# Reading a minibinder's interface with a KfrA domain protein

The target is a KfrA N-terminal DNA-binding domain-containing protein from Thiothrix.

Target sequence: MTAATKHLHKRVLNLEIGDDEDPIFPAPNAPELAELHQQFMDSLGNEGDLMRRRGEFIREWAEAHEKGDDLADIERRWSSVEAEISQNRASLEECGNRSATMLSESLTKQRRELTAAKAARMHGL

Starting binder: NGYYERYSEDFEDIMEEAEEVIEKTKNEEKKEMLLILKKQLEKVIKKFKKAEEEGASEATLDTYLFQAMVIYFAMRQTIKETYKEMEEEEQ

A model of the two together, with the target as the first chain:
């Protein structure tokens, strides 16, 4: 990063958004955002549960392998958990991307409104 | 155990990548978006840590975590779009 670029970053951060300002964010009461919030937290919790189950199958596999036991059933159940993990990750990504689009659109609208308001004030001089 | 600890490295990484993209891109709108998002992520992380230290409710912490994750995904999305634009300009 060049010195000029670092200077620009410092100016923007200090001038446009103060340390004590609240984050710019869509209204918390938007129904679509509330649904995405709940879906997101559910998917994170589910990921945690799936990771614990994966760990259990890995340990179970290691024990059966050490004993020379048949591994087929353990591997089938493990494969099923890996599929659930993939599906849950896809759900997290979709939920995150939809929420991110809402935020980006809201920020773009707010920035355009502020620019228009500043222009109107300068015209009224 | 906090989902925040799981993602804290991702938050740091995305902020560093945003700085690199900001330097490289010619798209002023994308640059401005990334600067705003980076600042907002820093703020939400500060609010989360302060709330956690003060013993805030799980609902309050979950709200901050959700805000941080949404900002993180918005930064990812913006960076991806910006790299795609830069690749097209090189052709």
């Amino acid at each position: 990063m060049t010195a000029a670029t670092k200077h620009l970053h410092k100016r923007v951060l200090n001038l446009e958004i103060g340390d004590d300002e609240d984050p710019i964010f869509p209204a918390p009461n938007a129904p679509e955002l509330a649904e995405l919030h709940q879906q997101f937290m559910d998917s994170l919790g589910n990921e945690g549960d799936l990771m614990r189950r994966r760990g259990e199958f890995i340990r179970e596999w290691a024990e059966a392998h050490e004993k020379g036991d048949d591994l087929a059933d353990i591997e089938r159940r493990w494969s099923s958990v890996e599929a659930e993990i993939s599906q849950n990750r896809a759900s997290l990504e979709e939920c995150g991307n939809r929420s991110a689009t809402m935020l980006s659109e809201s920020l773009t609208k707010q920035r355009r409104e502020l620019t228009a308001a500043k222009a109107a004030r300068m015209h009224g001089l | 155990n906090g989902y925040y600890e799981r993602y804290s490295e991702d938050f740091e990484d995305i902020m560093e990548e945003a700085e690199e993209v900001i330097e490289k891109t010619k798209n002023e709108e994308k640059k401005e978006m990334l600067l705003i998002l980076k600042k907002q992520l820093e703020k939400v992380i500060k609010k989360f840590k302060k709330a956690e230290e003060e013993g805030a409710s799980e609902a309050t912490l979950d709200t901050y975590l959700f805000q941080a994750m949404v900002i993180y995904f918005a930064m990812r999305q913006t960076i991806k779009e910006t790299y795609k634009e830069m690749e097209e300009e090189e052709q």

All structures and outcomes here are computed predictions, and none has been checked by experiment.

## The second and third helices

Is Ile36Thr/Gln40Leu/Tyr64Leu beneficial, detrimental or neutral? The binder's Ile36 rests against target Arg111, Gln40 touches target Pro23 and hydrogen-bonds to Ile24's backbone, and Tyr64 has no lasting contact.

Prediction: Beneficial, and all three replacements enter the baseline, the best design so far. Thr36 hydrogen-bonds to Arg111, and both it and Leu40 touch target Pro23 and Leu107, while Leu64 stays uninvolved. Covering those nonpolar side chains may outweigh the lost backbone bond.

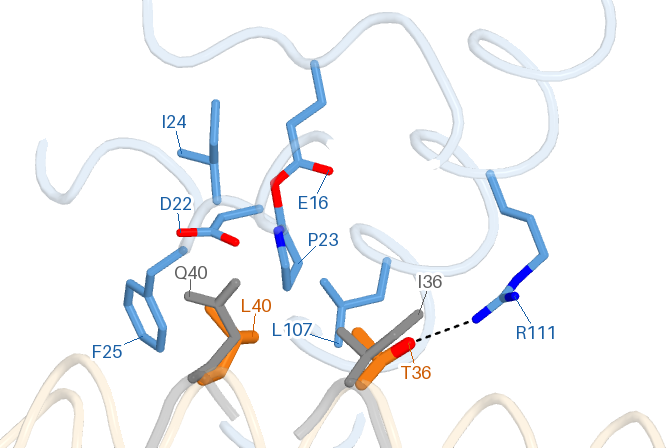
Gln40Leu and Ile36Thr near target Pro23, Leu107 and Arg111, with old side chains gray, new ones orange and target residues blue. Each close-up shows one of several predicted models, with close polar atoms joined by dashes; a bond that most other predictions lack is treated as absent in the text.

Does Leu37Gln/Gln67Glu/Phe73Arg bind more firmly than the baseline? The original residues contact, respectively, the target's Leu107, Phe25, and Glu93 with Gly96.

Prediction: No, far less firmly. Arg73 forms a salt bridge with Glu93 and Glu67 adds target Ile24, but Gln37 only grazes Leu107 and the binder moves. Polar groups probably suit these largely nonpolar surfaces poorly.

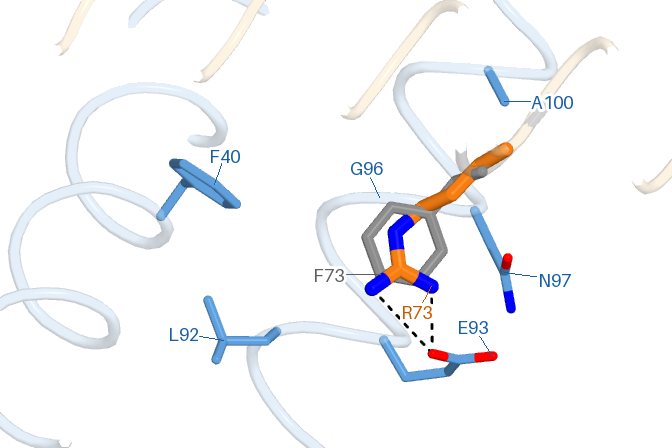
Phe73Arg beside target Glu93 and Gly96.

How does binding shift with Gln67Glu/Met69Glu/Phe73Arg? Here Leu37 stays, and the additional residue replaced, Met69, lies against target Phe40.

Prediction: It shifts downward. Arg73 bonds to target Glu93 and Asn97, yet Glu69 hardly reaches Phe40 and the binder's first helix loses contacts. A carboxylate is likely a poor partner for an aromatic face.

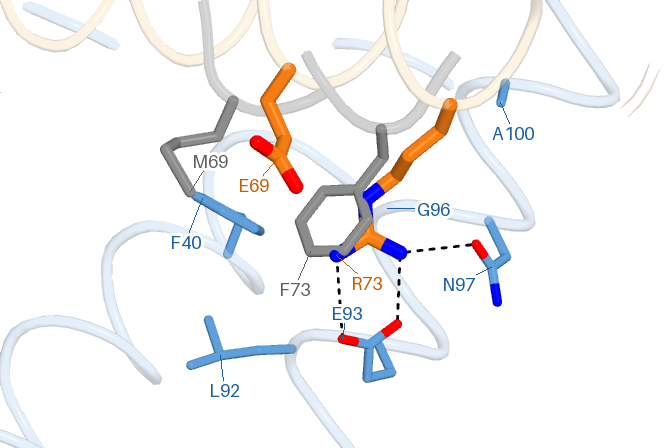
Phe73Arg and Met69Glu near target Phe40, Glu93 and Asn97.

Does Tyr7Leu/Leu40Arg/Asp62Leu hold on as well as the baseline? Tyr7 touches target Leu44, Leu40 covers target Pro23 and Leu107, and Asp62 meets target Met41.

Prediction: No, it holds less well. Leu62 keeps Met41, but Leu7 loses its partner, and Arg40 trades its packing for hydrogen bonds to the backbone of target Pro23 and Ile24. Those bonds apparently cannot repay the lost nonpolar contact.

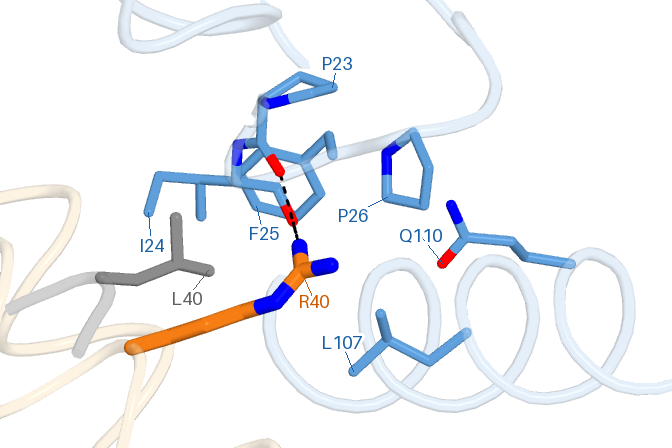
Leu40Arg near target Pro23, Ile24 and Leu107.

True or false: Met33Phe/Leu37Trp/Phe66His costs binding? The binder's Met33 and Leu37 share target Leu107, while Phe66 sits among target Leu33, Leu36, His37 and Phe40.

Prediction: True, much is lost. His66 hydrogen-bonds to His37 but leaves both leucines. Trp37 reaches target Leu103, while Phe33 and the binder's Thr36 and Leu40 all lose Leu107, suggesting that the bulky rings crowd that patch.

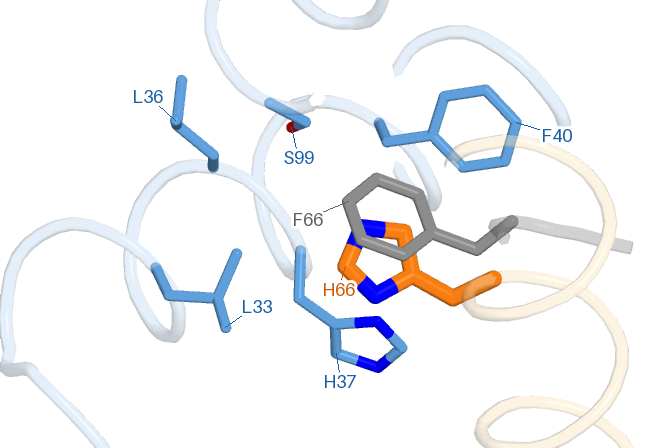
Phe66His beside target Leu33, Leu36, His37 and Phe40.

## Around the target's Phe40 and Glu93

Which label fits Arg6Glu/Gln67Glu/Phe73Tyr: beneficial, detrimental or neutral? Arg6 forms a salt bridge with target Glu47, Gln67 touches target Phe25, and Phe73 lies on target Glu93 and Gly96.

Prediction: Detrimental. Tyr73 adds a hydrogen bond to Glu93 and Glu67 keeps Phe25, but Glu6 loses the bridge. Reversing that charge near Glu47 could contribute.

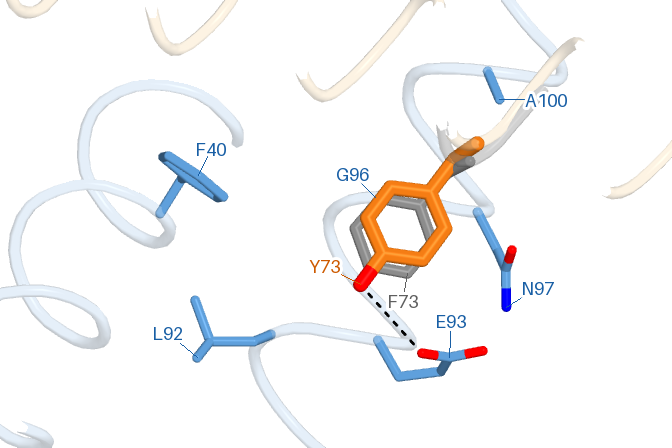
Phe73Tyr beside target Glu93 and Gly96.

Is the target held more firmly by Met69Glu/Phe73Arg/Glu90Ala? Met69 touches target Phe40, Phe73 covers target Glu93 and Gly96, and Glu90 has no regular partner.

Prediction: No, less firmly. Arg73 again bonds to target Glu93 and Asn97, and the first helix again loses contacts. With Gln67 intact this time, suspicion falls on the new charges at 69 and 73.

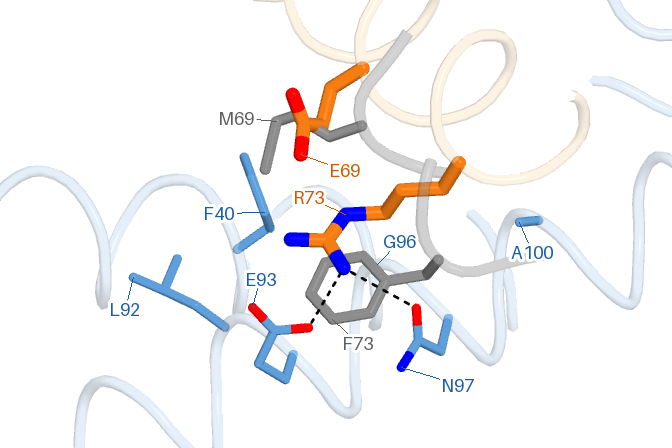
Phe73Arg and Met69Glu among target Phe40, Glu93 and Asn97.

Which way, if any, does Tyr3Trp/Phe66Leu/Ile71Thr move binding? Tyr3 touches target Met41 and Leu44 and hydrogen-bonds to Gly45's backbone. Phe66 meets target Leu33, Leu36, His37 and Phe40, and Ile71 meets target Phe25 and Leu103.

Prediction: Upward, making this mutant the baseline. Trp3 keeps the packing without the bond, and Leu66 contacts His37, Phe40 and Met41. Thr71 only brushes its partners, which the binder's Leu40 now reaches. Smaller side chains may let the binder settle into a better position, though no single replacement can be credited.

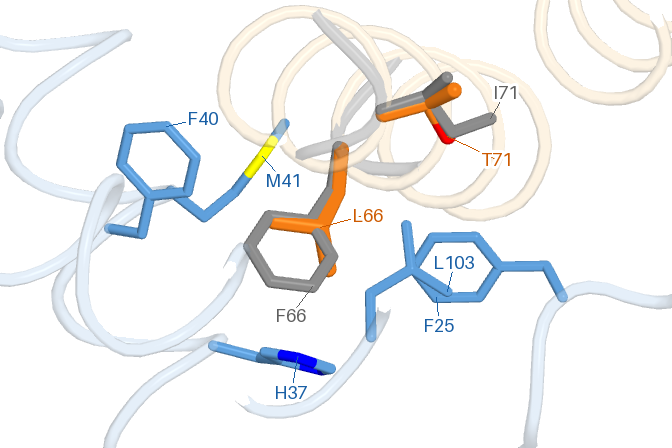
Phe66Leu and Ile71Thr near target Phe25, Phe40, Met41 and Leu103, with the old binder overlaid on the new pose.

Does Lys31Ala/Leu66Phe/Gln67Glu keep the baseline's grip? Lys31 has no stable contact, Leu66 touches target His37, Phe40 and Met41, and Gln67 touches target Phe25.

Prediction: No, the grip weakens. Phe66 regains target Leu33 and Leu36, but Glu67 only skims Phe25, and the binder's second helix loses packing on target Pro23. The larger ring may disturb the new seating, or the added charge may be responsible.

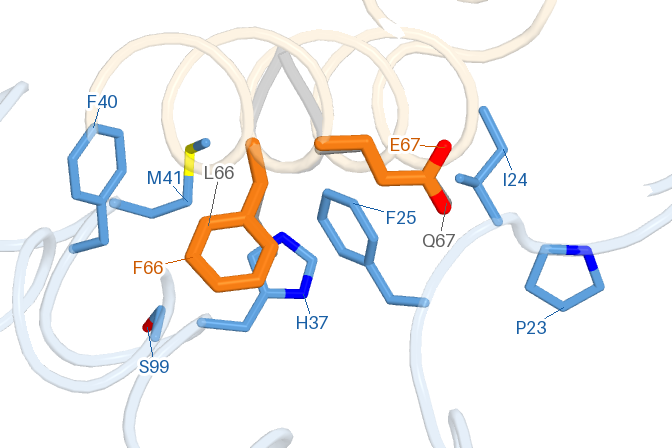
Leu66Phe and Gln67Glu near target Pro23, Phe25 and Phe40.

True or false: Trp3Tyr/Met33Arg/Phe73Tyr sacrifices binding? Trp3 covers target Met41 and Leu44, and Met33 covers target Ser104 and Leu107. Phe73 now spans target Phe40, Leu92, Glu93, Gly96 and Asn97.

Prediction: True, binding falls. Tyr3 keeps both partners, but Arg33 leaves Leu107, and Tyr73 hydrogen-bonds to Glu93 while giving up Leu92 and Asn97. Lost packing again seems to outweigh a polar bond.

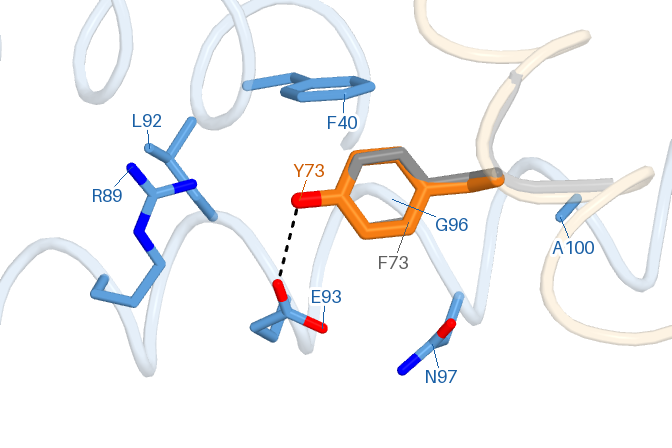
Phe73Tyr near target Phe40, Leu92 and Glu93, with the old binder overlaid on the new pose.

Would you call Asp62Ile/Met69Leu/Ala74Gly beneficial, detrimental or neutral? Asp62 touches target Met41, Met69 touches target Phe40 and Leu44, and Ala74 touches target Ala100.

Prediction: Strongly detrimental. Ile62 keeps Met41, but Leu69 loses Phe40 and Gly74 scarcely meets Ala100. Glycine removes a methyl group and tends to destabilize helices, either of which could matter.

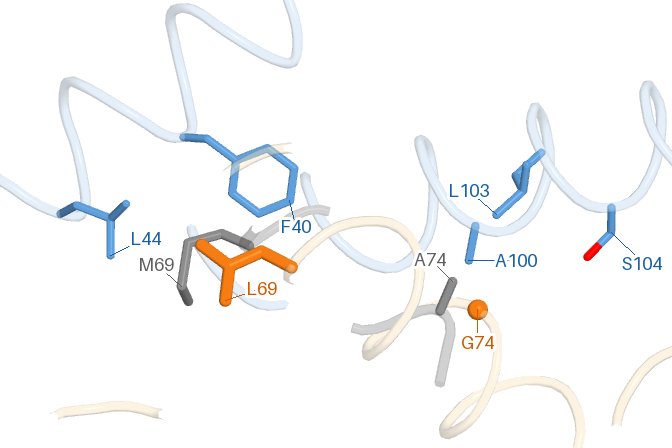
Met69Leu and Ala74Gly near target Phe40, Leu44 and Ala100.

## The rim and the central helix contacts

Does Glu32Gln/Lys38Arg/Lys39Tyr bind more firmly? Glu32 forms a salt bridge with target Arg111, Lys38 has no consistent partner, and Lys39 touches target Pro23.

Prediction: No, about as firmly, so the baseline stands. Gln32 still leans on Arg111, Arg38 stays free, and Tyr39 merely grazes target Gly18. The bridge may be dispensable, or offset by one gained between binder Lys47 and target Asp22.

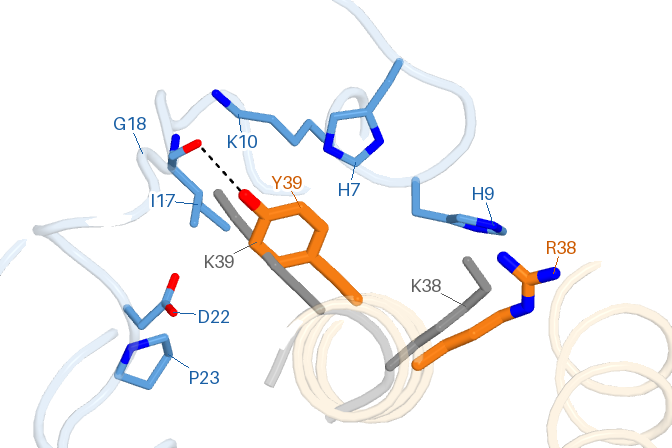
Lys39Tyr and Lys38Arg near target Gly18, Asp22 and Pro23.

How does binding respond to Leu40Val/Gln67Asn/Val70Glu? All three original residues touch target Phe25. Leu40 also meets target Pro23, Leu103 and Leu107, and Val70 meets target Phe40, Ser99 and Leu103.

Prediction: It drops sharply. Asn67 keeps Phe25, but Val40 exchanges all its partners for target Leu15. Glu70 hydrogen-bonds to target His37 and Ser99 while abandoning Phe25 and Leu103. Shortening one side chain and charging another probably breaks up the hydrophobic center.

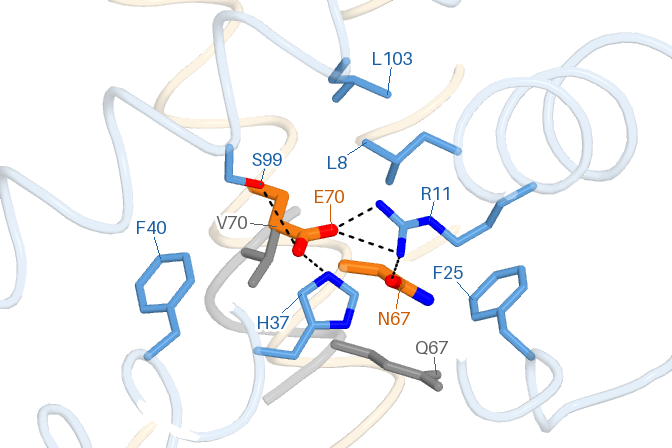
Val70Glu and Gln67Asn near target Phe25, His37, Ser99 and Leu103.

Does Tyr7Met/Phe73Tyr/Ala74Tyr hold the target as well as the baseline? Tyr7 touches target Leu44, Phe73 lies across target Gly96 and its neighbors, and Ala74 faces target Ala100.

Prediction: No, far less well. No reliable bound arrangement emerges, so new contacts cannot be read. Tyrosine may simply be too large for the space opposite Ala100.

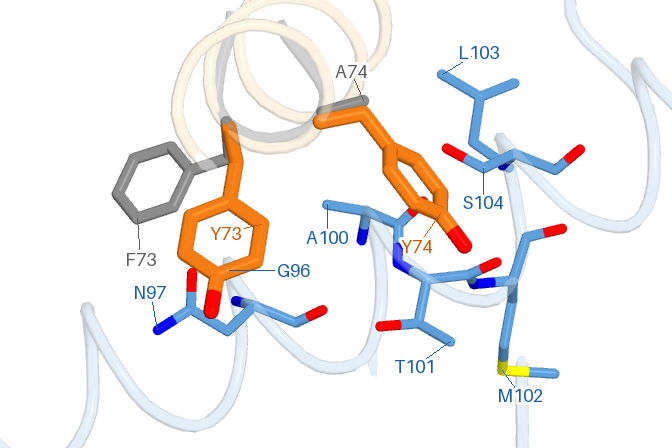
Phe73Tyr and Ala74Tyr near target Gly96 and Ala100, with the mutant overlaid on the baseline's pose.

True or false: Trp3Tyr/Lys31Ala/Phe73Arg gives up binding? Trp3 touches target Met41 and Leu44, Lys31 is unengaged, and Phe73's partners include target Phe40 and Leu92.

Prediction: True, by a wide margin. Tyr3 loses Met41, and Arg73 bonds to target Glu93 and Asn97 but leaves Phe40 and Leu92. Every Arg73 mutant so far fares worse, suggesting that this site prefers a nonpolar ring despite the nearby acid.

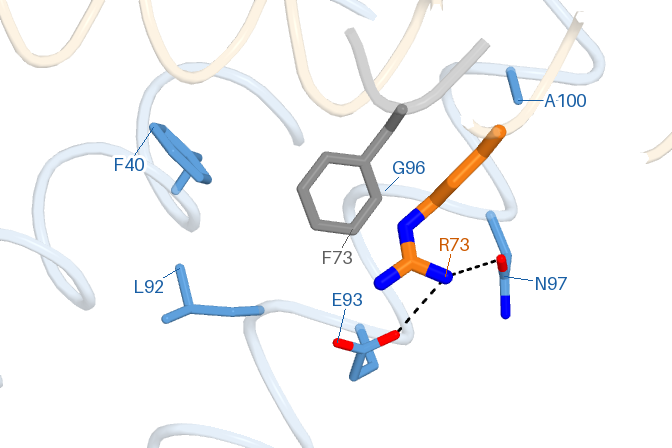
Phe73Arg near target Phe40, Leu92, Glu93 and Asn97.

Is Lys38Ile/Asp62Met/Leu66Phe helpful, harmful or neutral? Lys38 has no lasting contact, Asp62 touches target Met41, and Leu66 touches target His37, Phe40 and Met41.

Prediction: Harmful. Ile38 stays free and Met62 keeps Met41. Phe66 reaches target Leu33 and Leu36, but binder Val70 and Phe73 lose Phe40. Both returns to phenylalanine fare worse, so its bulk may displace useful neighbors.

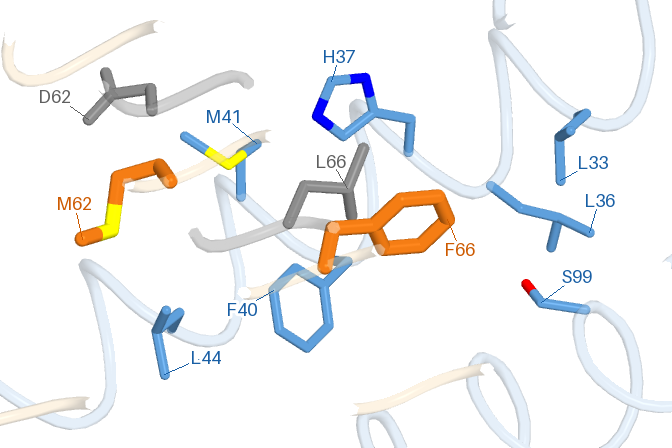
Leu66Phe and Asp62Met near target Leu33, Leu36, Phe40 and Met41.

Does Glu23Lys/Glu28Tyr/Ala74Tyr tighten the hold? Neither glutamate regularly touches the target, while Ala74 sits against target Ala100.

Prediction: No, it is far weaker, with no dependable bound arrangement. Tyr74 is shared with the earlier mutant that behaved this way, and its companions here replace noncontacting residues, which points to crowding at 74.

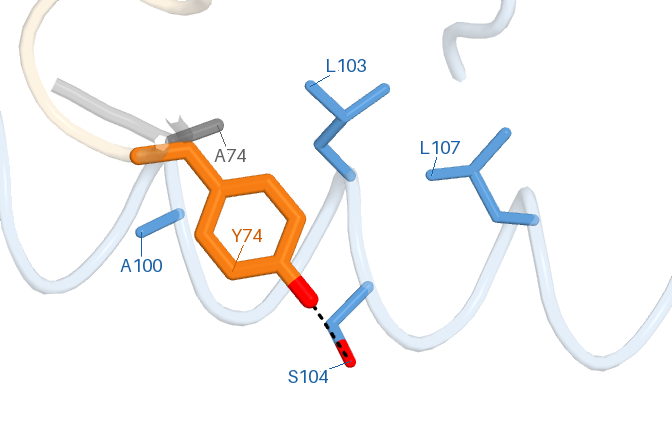
Ala74Tyr near target Ala100, Leu103 and Ser104.

How does binding shift, if at all, with Glu19Asn/Glu32Arg/Lys38Tyr? Glu19 and Lys38 lack regular partners, and Glu32 pairs with target Arg111.

Prediction: It barely shifts, and the baseline stays. Asn19 touches target Leu8, Tyr38 brushes target His9, and Arg32 sits beside Arg111 despite their like charges. Water may screen the repulsion, and a new salt bridge from binder Lys43 to target Asp22 may compensate.

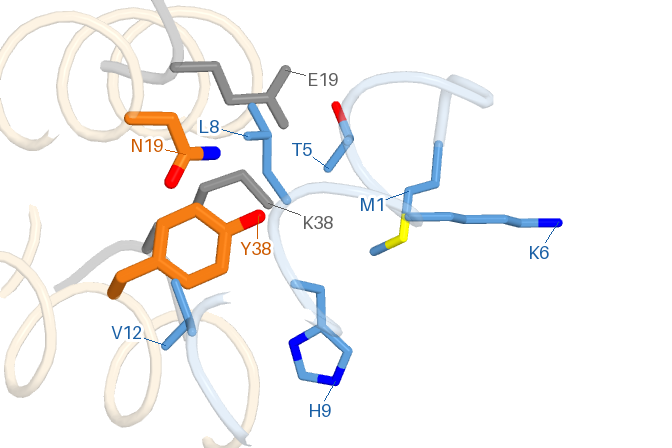
Glu19Asn and Lys38Tyr near target Leu8 and His9.

## What the target wants

The best design carries Tyr3Trp/Ile36Thr/Gln40Leu/Tyr64Leu/Phe66Leu/Ile71Thr. It is predicted to bind far better than the starting binder, with a confidently modelled interface.

Final binder: NGWYERYSEDFEDIMEEAEEVIEKTKNEEKKEMLLTLKKLLEKVIKKFKKAEEEGASEATLDTLLLQAMVTYFAMRQTIKETYKEMEEEEQ

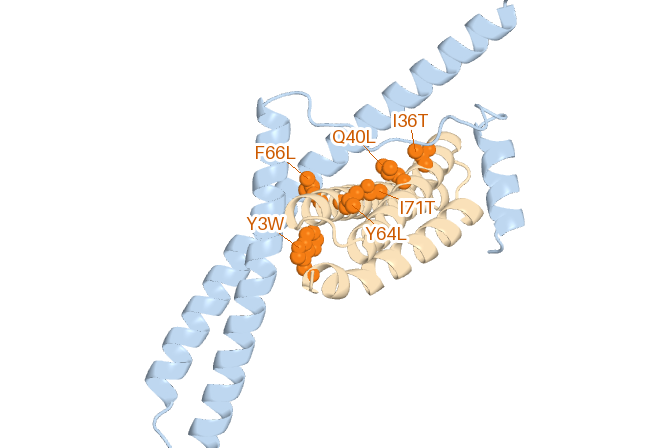
The final complex, with the target pale blue, the binder pale orange and side chains that differ from the start as orange spheres.

The predictions favor a closely fitted nonpolar center, although replacements came in groups and individual roles remain inferences. On the binder's second helix, they favor Leu40 against target Pro23, Phe25, Leu103 and Leu107, supported by Met33, Thr36 and Leu37. On the third, they favor Leu66, Met69, Val70 and Phe73 around target Phe40, neutral Gln67 on target Phe25, and small Ala74 opposite target Ala100. Aromatic Trp3 and Tyr7 cover target Leu44, while positions 19, 32, 38 and 39 appear tolerant.

The predictions argue against charges at binder positions 40, 67, 69, 70 and 73, a return to phenylalanine at 66, and tyrosine or glycine at 74. Above all, they discourage trading central packing for a new hydrogen bond or salt bridge.